# Mutating a minibinder against the NUDIX enzyme YjhB

The target was ADP-ribose pyrophosphatase YjhB, a NUDIX family protein from Micromonosporaceae.

Target sequence: MVWHARAVAFYDVALVLLVDRAGAVLLQHRDGHAPVSPHQWSLPGGSIEPGETPEQAARRELLEETGLTAGELHLFWSGPRPHEEGFPHTVTVHVFRGDTDARQGDVVLGEGQAMVFVPRDEVLNRELAVSAAKVLPMHLAEVQPAANAPASSRTNRGSTSPSGR

Starting binder sequence: SLLRAMNRDANALQRELMDKKRELERELGGDLTPDRLARELEEQFRRFMRRNADSLGPGATAAERREREEAVARRFRRVLNRLGLPFP

Backbone model:
Amino acid sequence: MVWHARAVAFYDVALVLLVDRAGAVLLQHRDGHAPVSPHQWSLPGGSIEPGETPEQAARRELLEETGLTAGELHLFWSGPRPHEEGFPHTVTVHVFRGDTDARQGDVVLGEGQAMVFVPRDEVLNRELAVSAAKVLPMHLAEVQPAANAPASSRTNRGSTSPSGR
Amino acid sequence: SLLRAMNRDANALQRELMDKKRELERELGGDLTPDRLARELEEQFRRFMRRNADSLGPGATAAERREREEAVARRFRRVLNRLGLPFP
């Protein structure tokens, strides 16, 4: 093949923000052979291939990297990849969020070193790659689903405050 | 399983590409250009593909071979994309 392909073939990125029953978020801990942000924690995902929608790419990457199949996925965030030294190109990142009944033992393989369901309150304690660092604070600003269970949410919210302390 | 084999192959390619990049950085330093790096990584990818095809056992189906090769090719593209390099 004659390489006239000095033309850049950069693909947009699809990522998955997968949340388990306890509110833990599935993150990848990259190893020293990761081309970008080695040793940092990232969301699973990868490049959108020709002919794929962003959601199809997200589902394919999740299955390929972890063995997991997501249920419903919803677009959570889409925008330019946050700036990182040494990456001069603009690509769009699409982050899909979904819930899973999967447990840590269901994860088959991870890209890089490990795929780990990280507890909700520990997520920001990890050294996060740029896209994860952008979207995870947005996710964590939302009320945790277990706290919003229909019956307990309604009964625990009370319409009146105590008159004293 | 086929998924485990696909990931194993893709991770092996990524390790070889990044080892090659480090080697070139050591040897050439500031003389290493993005174009040179992209060409060298493509050559490494092609060598890997040849070796990988030769190492598939007689029990692998044609479909399994195709899936594993596609996984490796996807990883090659992802590595170049993440490095900000032109796709050869």

All structures and binding effects here were predicted by a model, and experiments might show something different.

1. The first round changed Met18 to Arg in helix 1 of the starting binder, the initial template. The methionine lay against the target's His33 and Pro35. In this binder, the mutation was predicted to reduce binding sharply. The variant could not be placed reliably on the target, possibly because a charged group suited these two rings less well than a nonpolar side chain did.

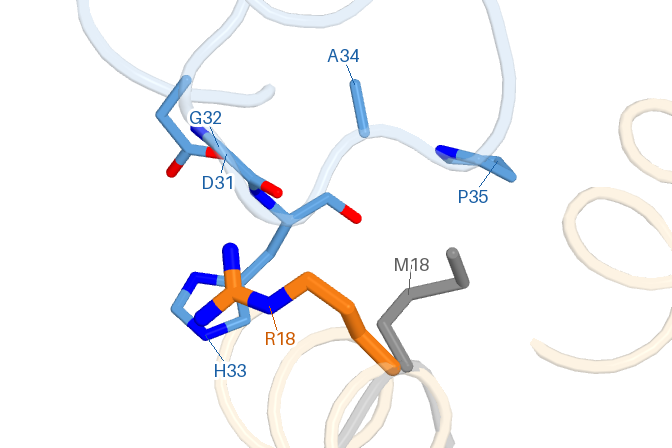
Met18 to Arg, overlaid on the template's pose, with the old side chain in gray, the new one in orange and target residues Asp31 through Pro35 in blue. Each close-up shows one of several predicted models, with close polar atoms joined by dashes; the text counts only contacts that most of the models share.

2. Leu80 to Val altered a residue in binder helix 3 that had no consistent contact with the target. Applied to the template, it yielded a much looser binder in the prediction. No dependable complex emerged, and the contacts did not explain why. Valine is smaller than leucine and less suited to helices, so the binder's own fold may have suffered.

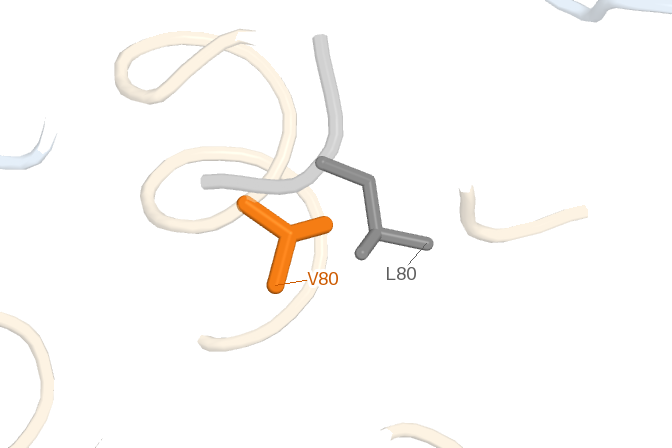
Leu80 to Val, overlaid on the template's pose, with no target residue near enough to draw.

3. Arg77 to Met, also in helix 3, replaced a side chain that formed a salt bridge with the target's Glu49. The modelled variant looked like a far worse binder than the template. Its position on the target was uncertain. Methionine offers length without charge, which suggested that the pairing with this acidic loop residue mattered.

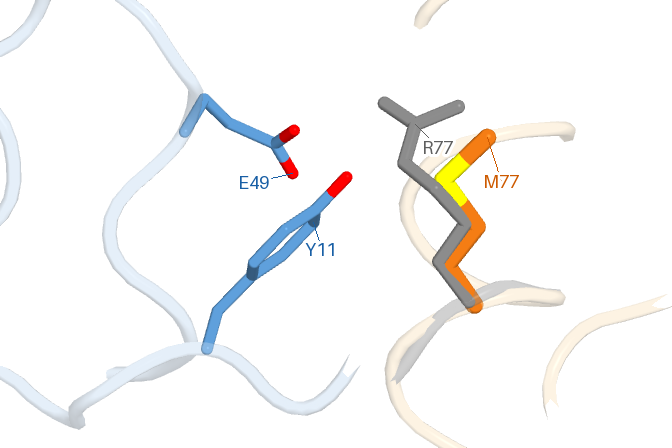
Arg77 to Met, overlaid on the template's pose, beside target Tyr11 and Glu49.

4. Glu42 to Phe fell in binder helix 2, where the glutamate only grazed the target's Trp3. The binder with this mutation was predicted to underperform the template by a wide margin. With no trustworthy bound arrangement, there was no evidence that the new ring stacked on the tryptophan, and the faint original contact did not account for so large a loss.

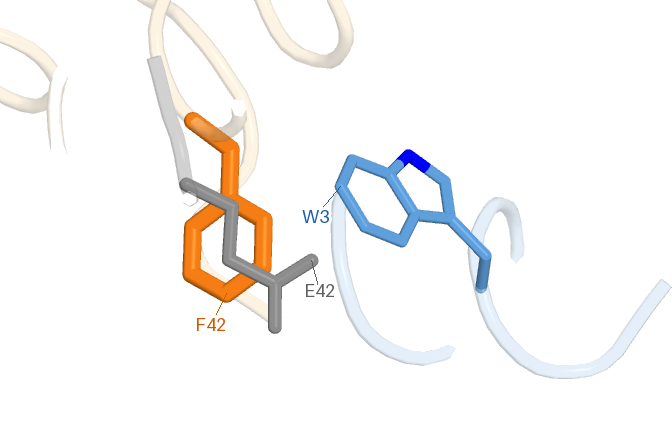
Glu42 to Phe, shown with target Trp3.

5. Gln14 to Met changed a helix 1 residue that hydrogen-bonded to the backbone of target His33 and rested on Pro35. The binder bearing methionine underperformed the template in the calculation. Its binding mode was unresolved. Methionine is close to glutamine in size but has no amide, so loss of the backbone hydrogen bond was a plausible cause.

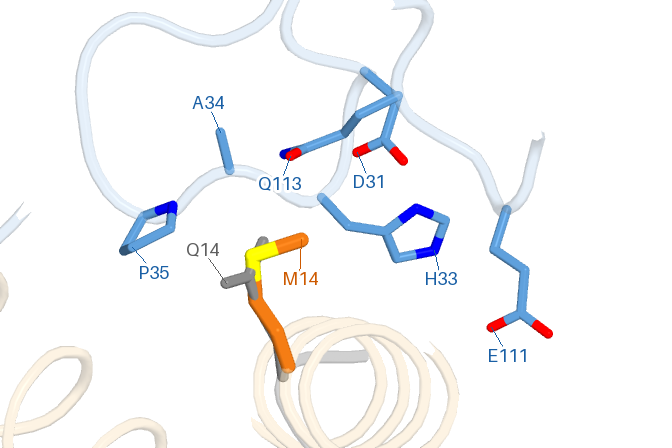
Gln14 to Met among target residues including His33, Pro35 and Glu111.

6. Asp19 to Tyr replaced another helix 1 residue, this one hydrogen-bonded to the target's His33. The change seemed to hurt predicted binding badly, and the starting binder remained the template. The model found no convincing placement for the variant. A bulky phenol probably could not reproduce the short reach and geometry of the carboxylate.

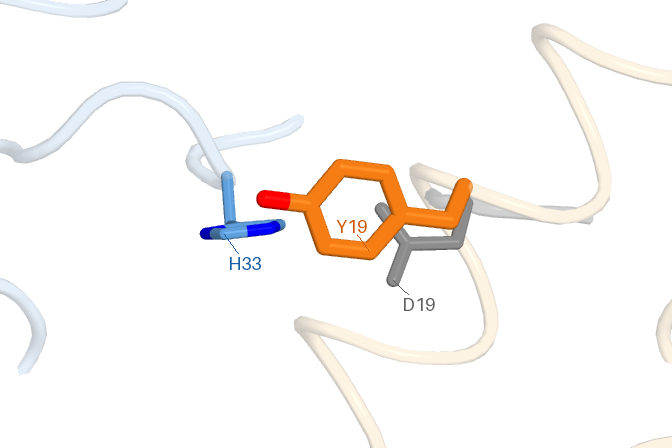
Asp19 to Tyr, overlaid on the template's pose, next to target His33.

7. Arg22 to Trp, further along helix 1, exchanged a residue that hydrogen-bonded to the backbone of target Gly32. In this binder, the mutation greatly boosted predicted binding, and the variant became the template. Trp22 gave up that bond and lay against target His33. Elsewhere, binder Asn7 gained contact with target Gly110, binder Asn11 hydrogen-bonded to that glycine's backbone, and binder Arg74 met target Arg60, while binder Leu3 lost touch with target Leu63. The broad indole likely made a good partner for the histidine ring and may have helped seat the whole helix.

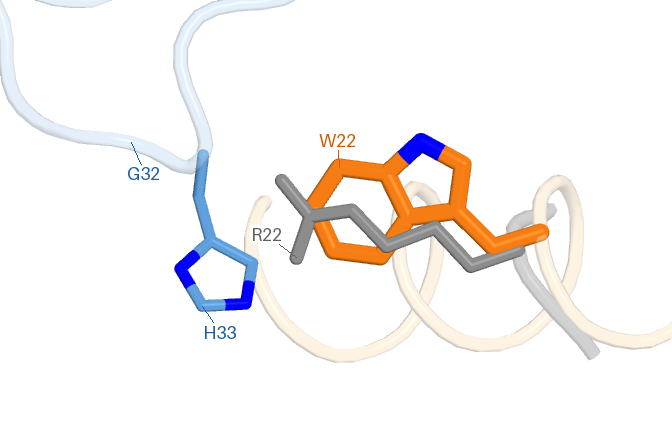
Arg22 to Trp, shown with target Gly32 and His33.

8. Phe87 to Val lay in the binder's C-terminal loop, where the new template's phenylalanine touched target Phe10 and Tyr11. Applied to this template, the mutation yielded what was expected to be a much looser binder. The variant had no well-defined place on the target. Valine was probably too short to stand in for a ring against this aromatic patch.

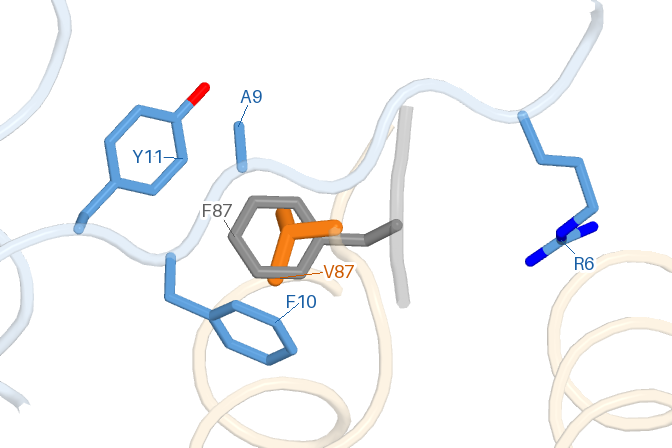
Phe87 to Val, overlaid on the template's pose, near target Arg6, Ala9, Phe10 and Tyr11.

9. Gln14 to Tyr returned to the binder glutamine, which still bonded to the backbone of target His33 and leaned on Pro35. In the prediction, this variant looked like a far worse binder than the template. Its contacts could not be assigned with confidence. Together with the methionine result, this suggested that the site favored glutamine's slim amide over either a nonpolar chain or a large ring.

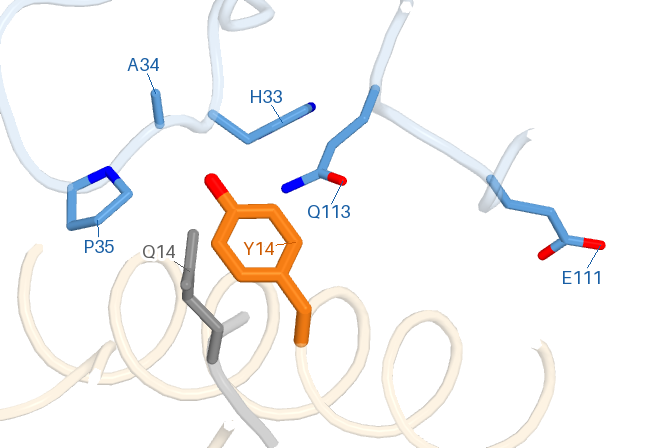
Gln14 to Tyr among target residues including His33, Ala34 and Pro35.

10. Asn7 to Lys changed a helix 1 residue that hydrogen-bonded to the backbone of target Glu64 and touched Gly110. The binder with lysine was computed to underperform the template. Lys7 bonded instead to the backbone of target Glu65 and lay against Leu109 and Gly110, while binder Leu3 gained contact with target Gly67. However, binder Asn11 lost its bond to Gly110, and binder Arg75 lost its packing and salt bridge with target Glu111. The longer side chain apparently made its own contacts at the expense of others.

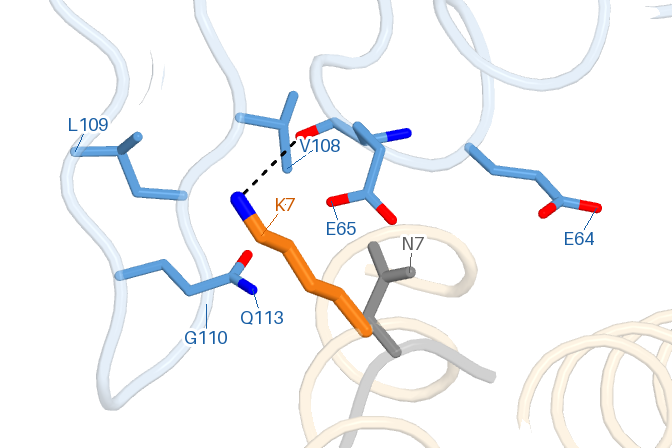
Asn7 to Lys among target residues including Glu64, Glu65, Leu109 and Gly110.

11. Arg4 to Tyr sat near the start of helix 1, where the arginine only brushed the target's Val108. The binder bearing tyrosine fell far short of the template in predicted binding. No reliable bound structure was obtained. So marginal a contact left the result unexplained, although removing a positive charge might have weakened attraction to the acidic parts of the site.

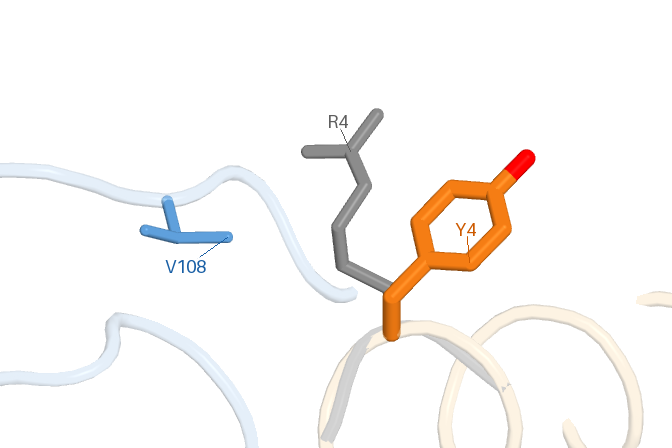
Arg4 to Tyr, overlaid on the template's pose, beside target Val108.

12. Arg74 to Asn altered a helix 3 residue that formed a salt bridge with target Glu64 and lay against Glu49 and the positively charged Arg60. The change seemed to do great harm to modelled binding. How the variant would sit on the target remained unclear. A short, neutral asparagine would remove any repulsion from Arg60, but the arginine's salt bridge and reach were presumably worth more.

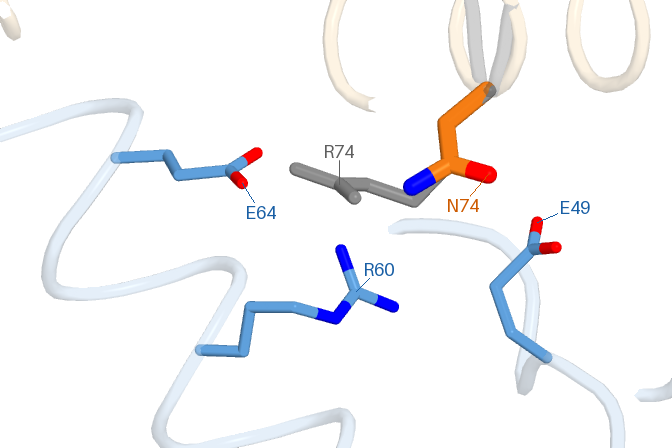
Arg74 to Asn, overlaid on the template's pose, with target Glu49, Arg60 and Glu64.

13. Arg78 to Lys involved a helix 3 residue that formed salt bridges with target Glu61, Glu65 and Glu111 and hydrogen-bonded to the backbone of Gly45. In this binder, the mutation boosted predicted binding, and it joined Trp22 in the template. Lys78 kept the same partners, so the contacts alone did not explain the gain. Its compact ammonium group may have fitted among the carboxylates more comfortably than arginine's wide, flat guanidinium.

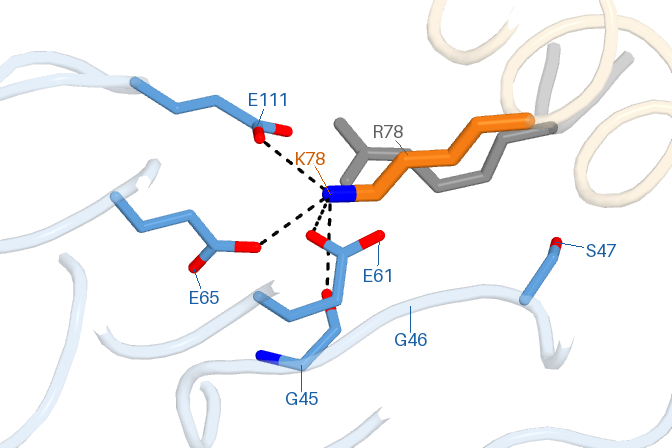
Arg78 to Lys among target residues including Gly45, Glu61, Glu65 and Glu111.

14. Arg82 to Glu reversed the charge of a helix 3 residue that touched target Pro35 and sat near Arg30. Applied to the template, it yielded a binder predicted to hold the target more tightly, and it was carried forward. Glu82 formed a salt bridge with target Arg30 and contacted both Pro35 and Val36, though it also lay near the negatively charged Glu111. Turning repulsion from Arg30 into attraction likely outweighed that cost.

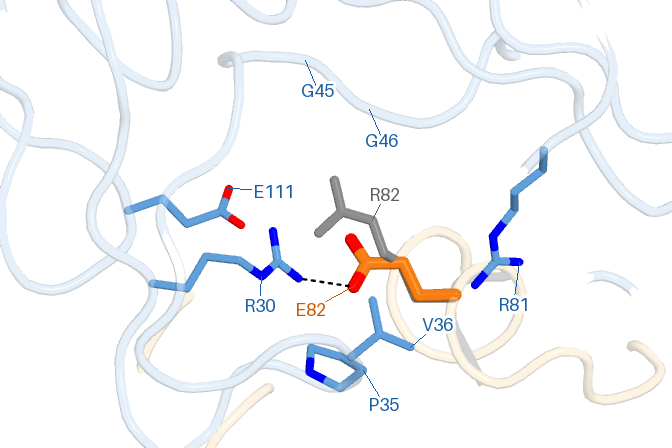
Arg82 to Glu among target residues including Arg30, Pro35, Val36 and Glu111.

15. Arg15 to Leu replaced a helix 1 side chain that rested against target His33. The modelled variant looked like a much worse binder than the template, which was kept. The prediction settled on no clear binding mode. Leucine, shorter and branched, may have been unable to cover the histidine as arginine did.

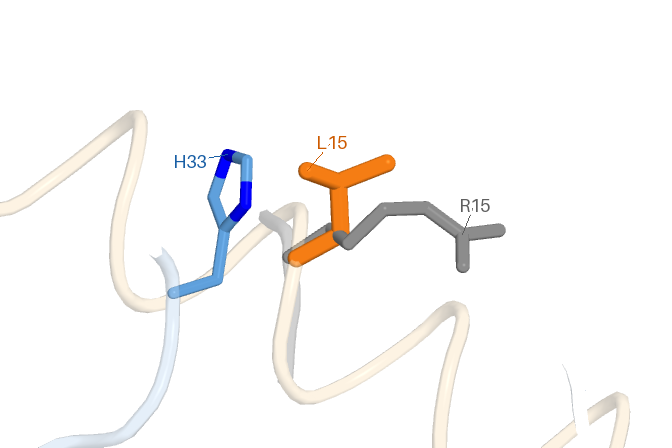
Arg15 to Leu, shown with target His33.

The best design of the series combined Arg22 to Trp, Arg78 to Lys and Arg82 to Glu. It was predicted to bind far better than the starting binder, and its interface was modelled with confidence.

Final binder sequence: SLLRAMNRDANALQRELMDKKWELERELGGDLTPDRLARELEEQFRRFMRRNADSLGPGATAAERREREEAVARRFRKVLNELGLPFP

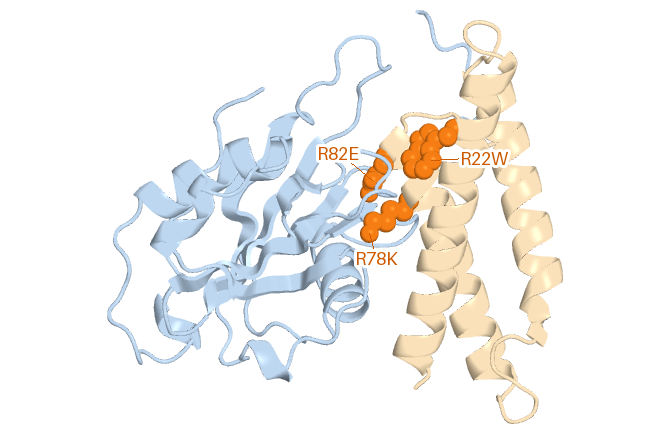
The final complex, with the target in pale blue, the binder in pale orange and the side chains that differ from the start as orange spheres.

The predictions favored a binder whose helix 1 closely covered the target loop around His33 and Pro35. That meant a large aromatic ring at binder position 22, nonpolar methionine at 18, a long arginine at 15, and hydrogen bonds from Gln14 and Asp19. Earlier in that helix, the short amides of Asn7 and Asn11 engaged the target backbone at Glu64 and Gly110.

Along helix 3, the predictions favored charges matched to their immediate neighbors. Binder Arg74, Arg75 and Arg77 paired with target Glu64, Glu111 and Glu49, respectively. Lysine at binder position 78 suited the target's cluster of Glu61, Glu65 and Glu111, whereas position 82 did better with an acid facing target Arg30. In the binder's tail, aromatic Phe87 was favored beside target Tyr11.

The mutations to avoid, by these predictions, were those that neutralized a salt-bridging arginine, replaced a hydrogen-bonding amide or acid with a longer or more hydrophobic side chain, put a positive charge at position 18, or shortened the side chain at 15 or 87. Having little contact with the target did not make a position safe to change, since the mutations at binder Arg4, Glu42 and Leu80 each carried a large predicted cost.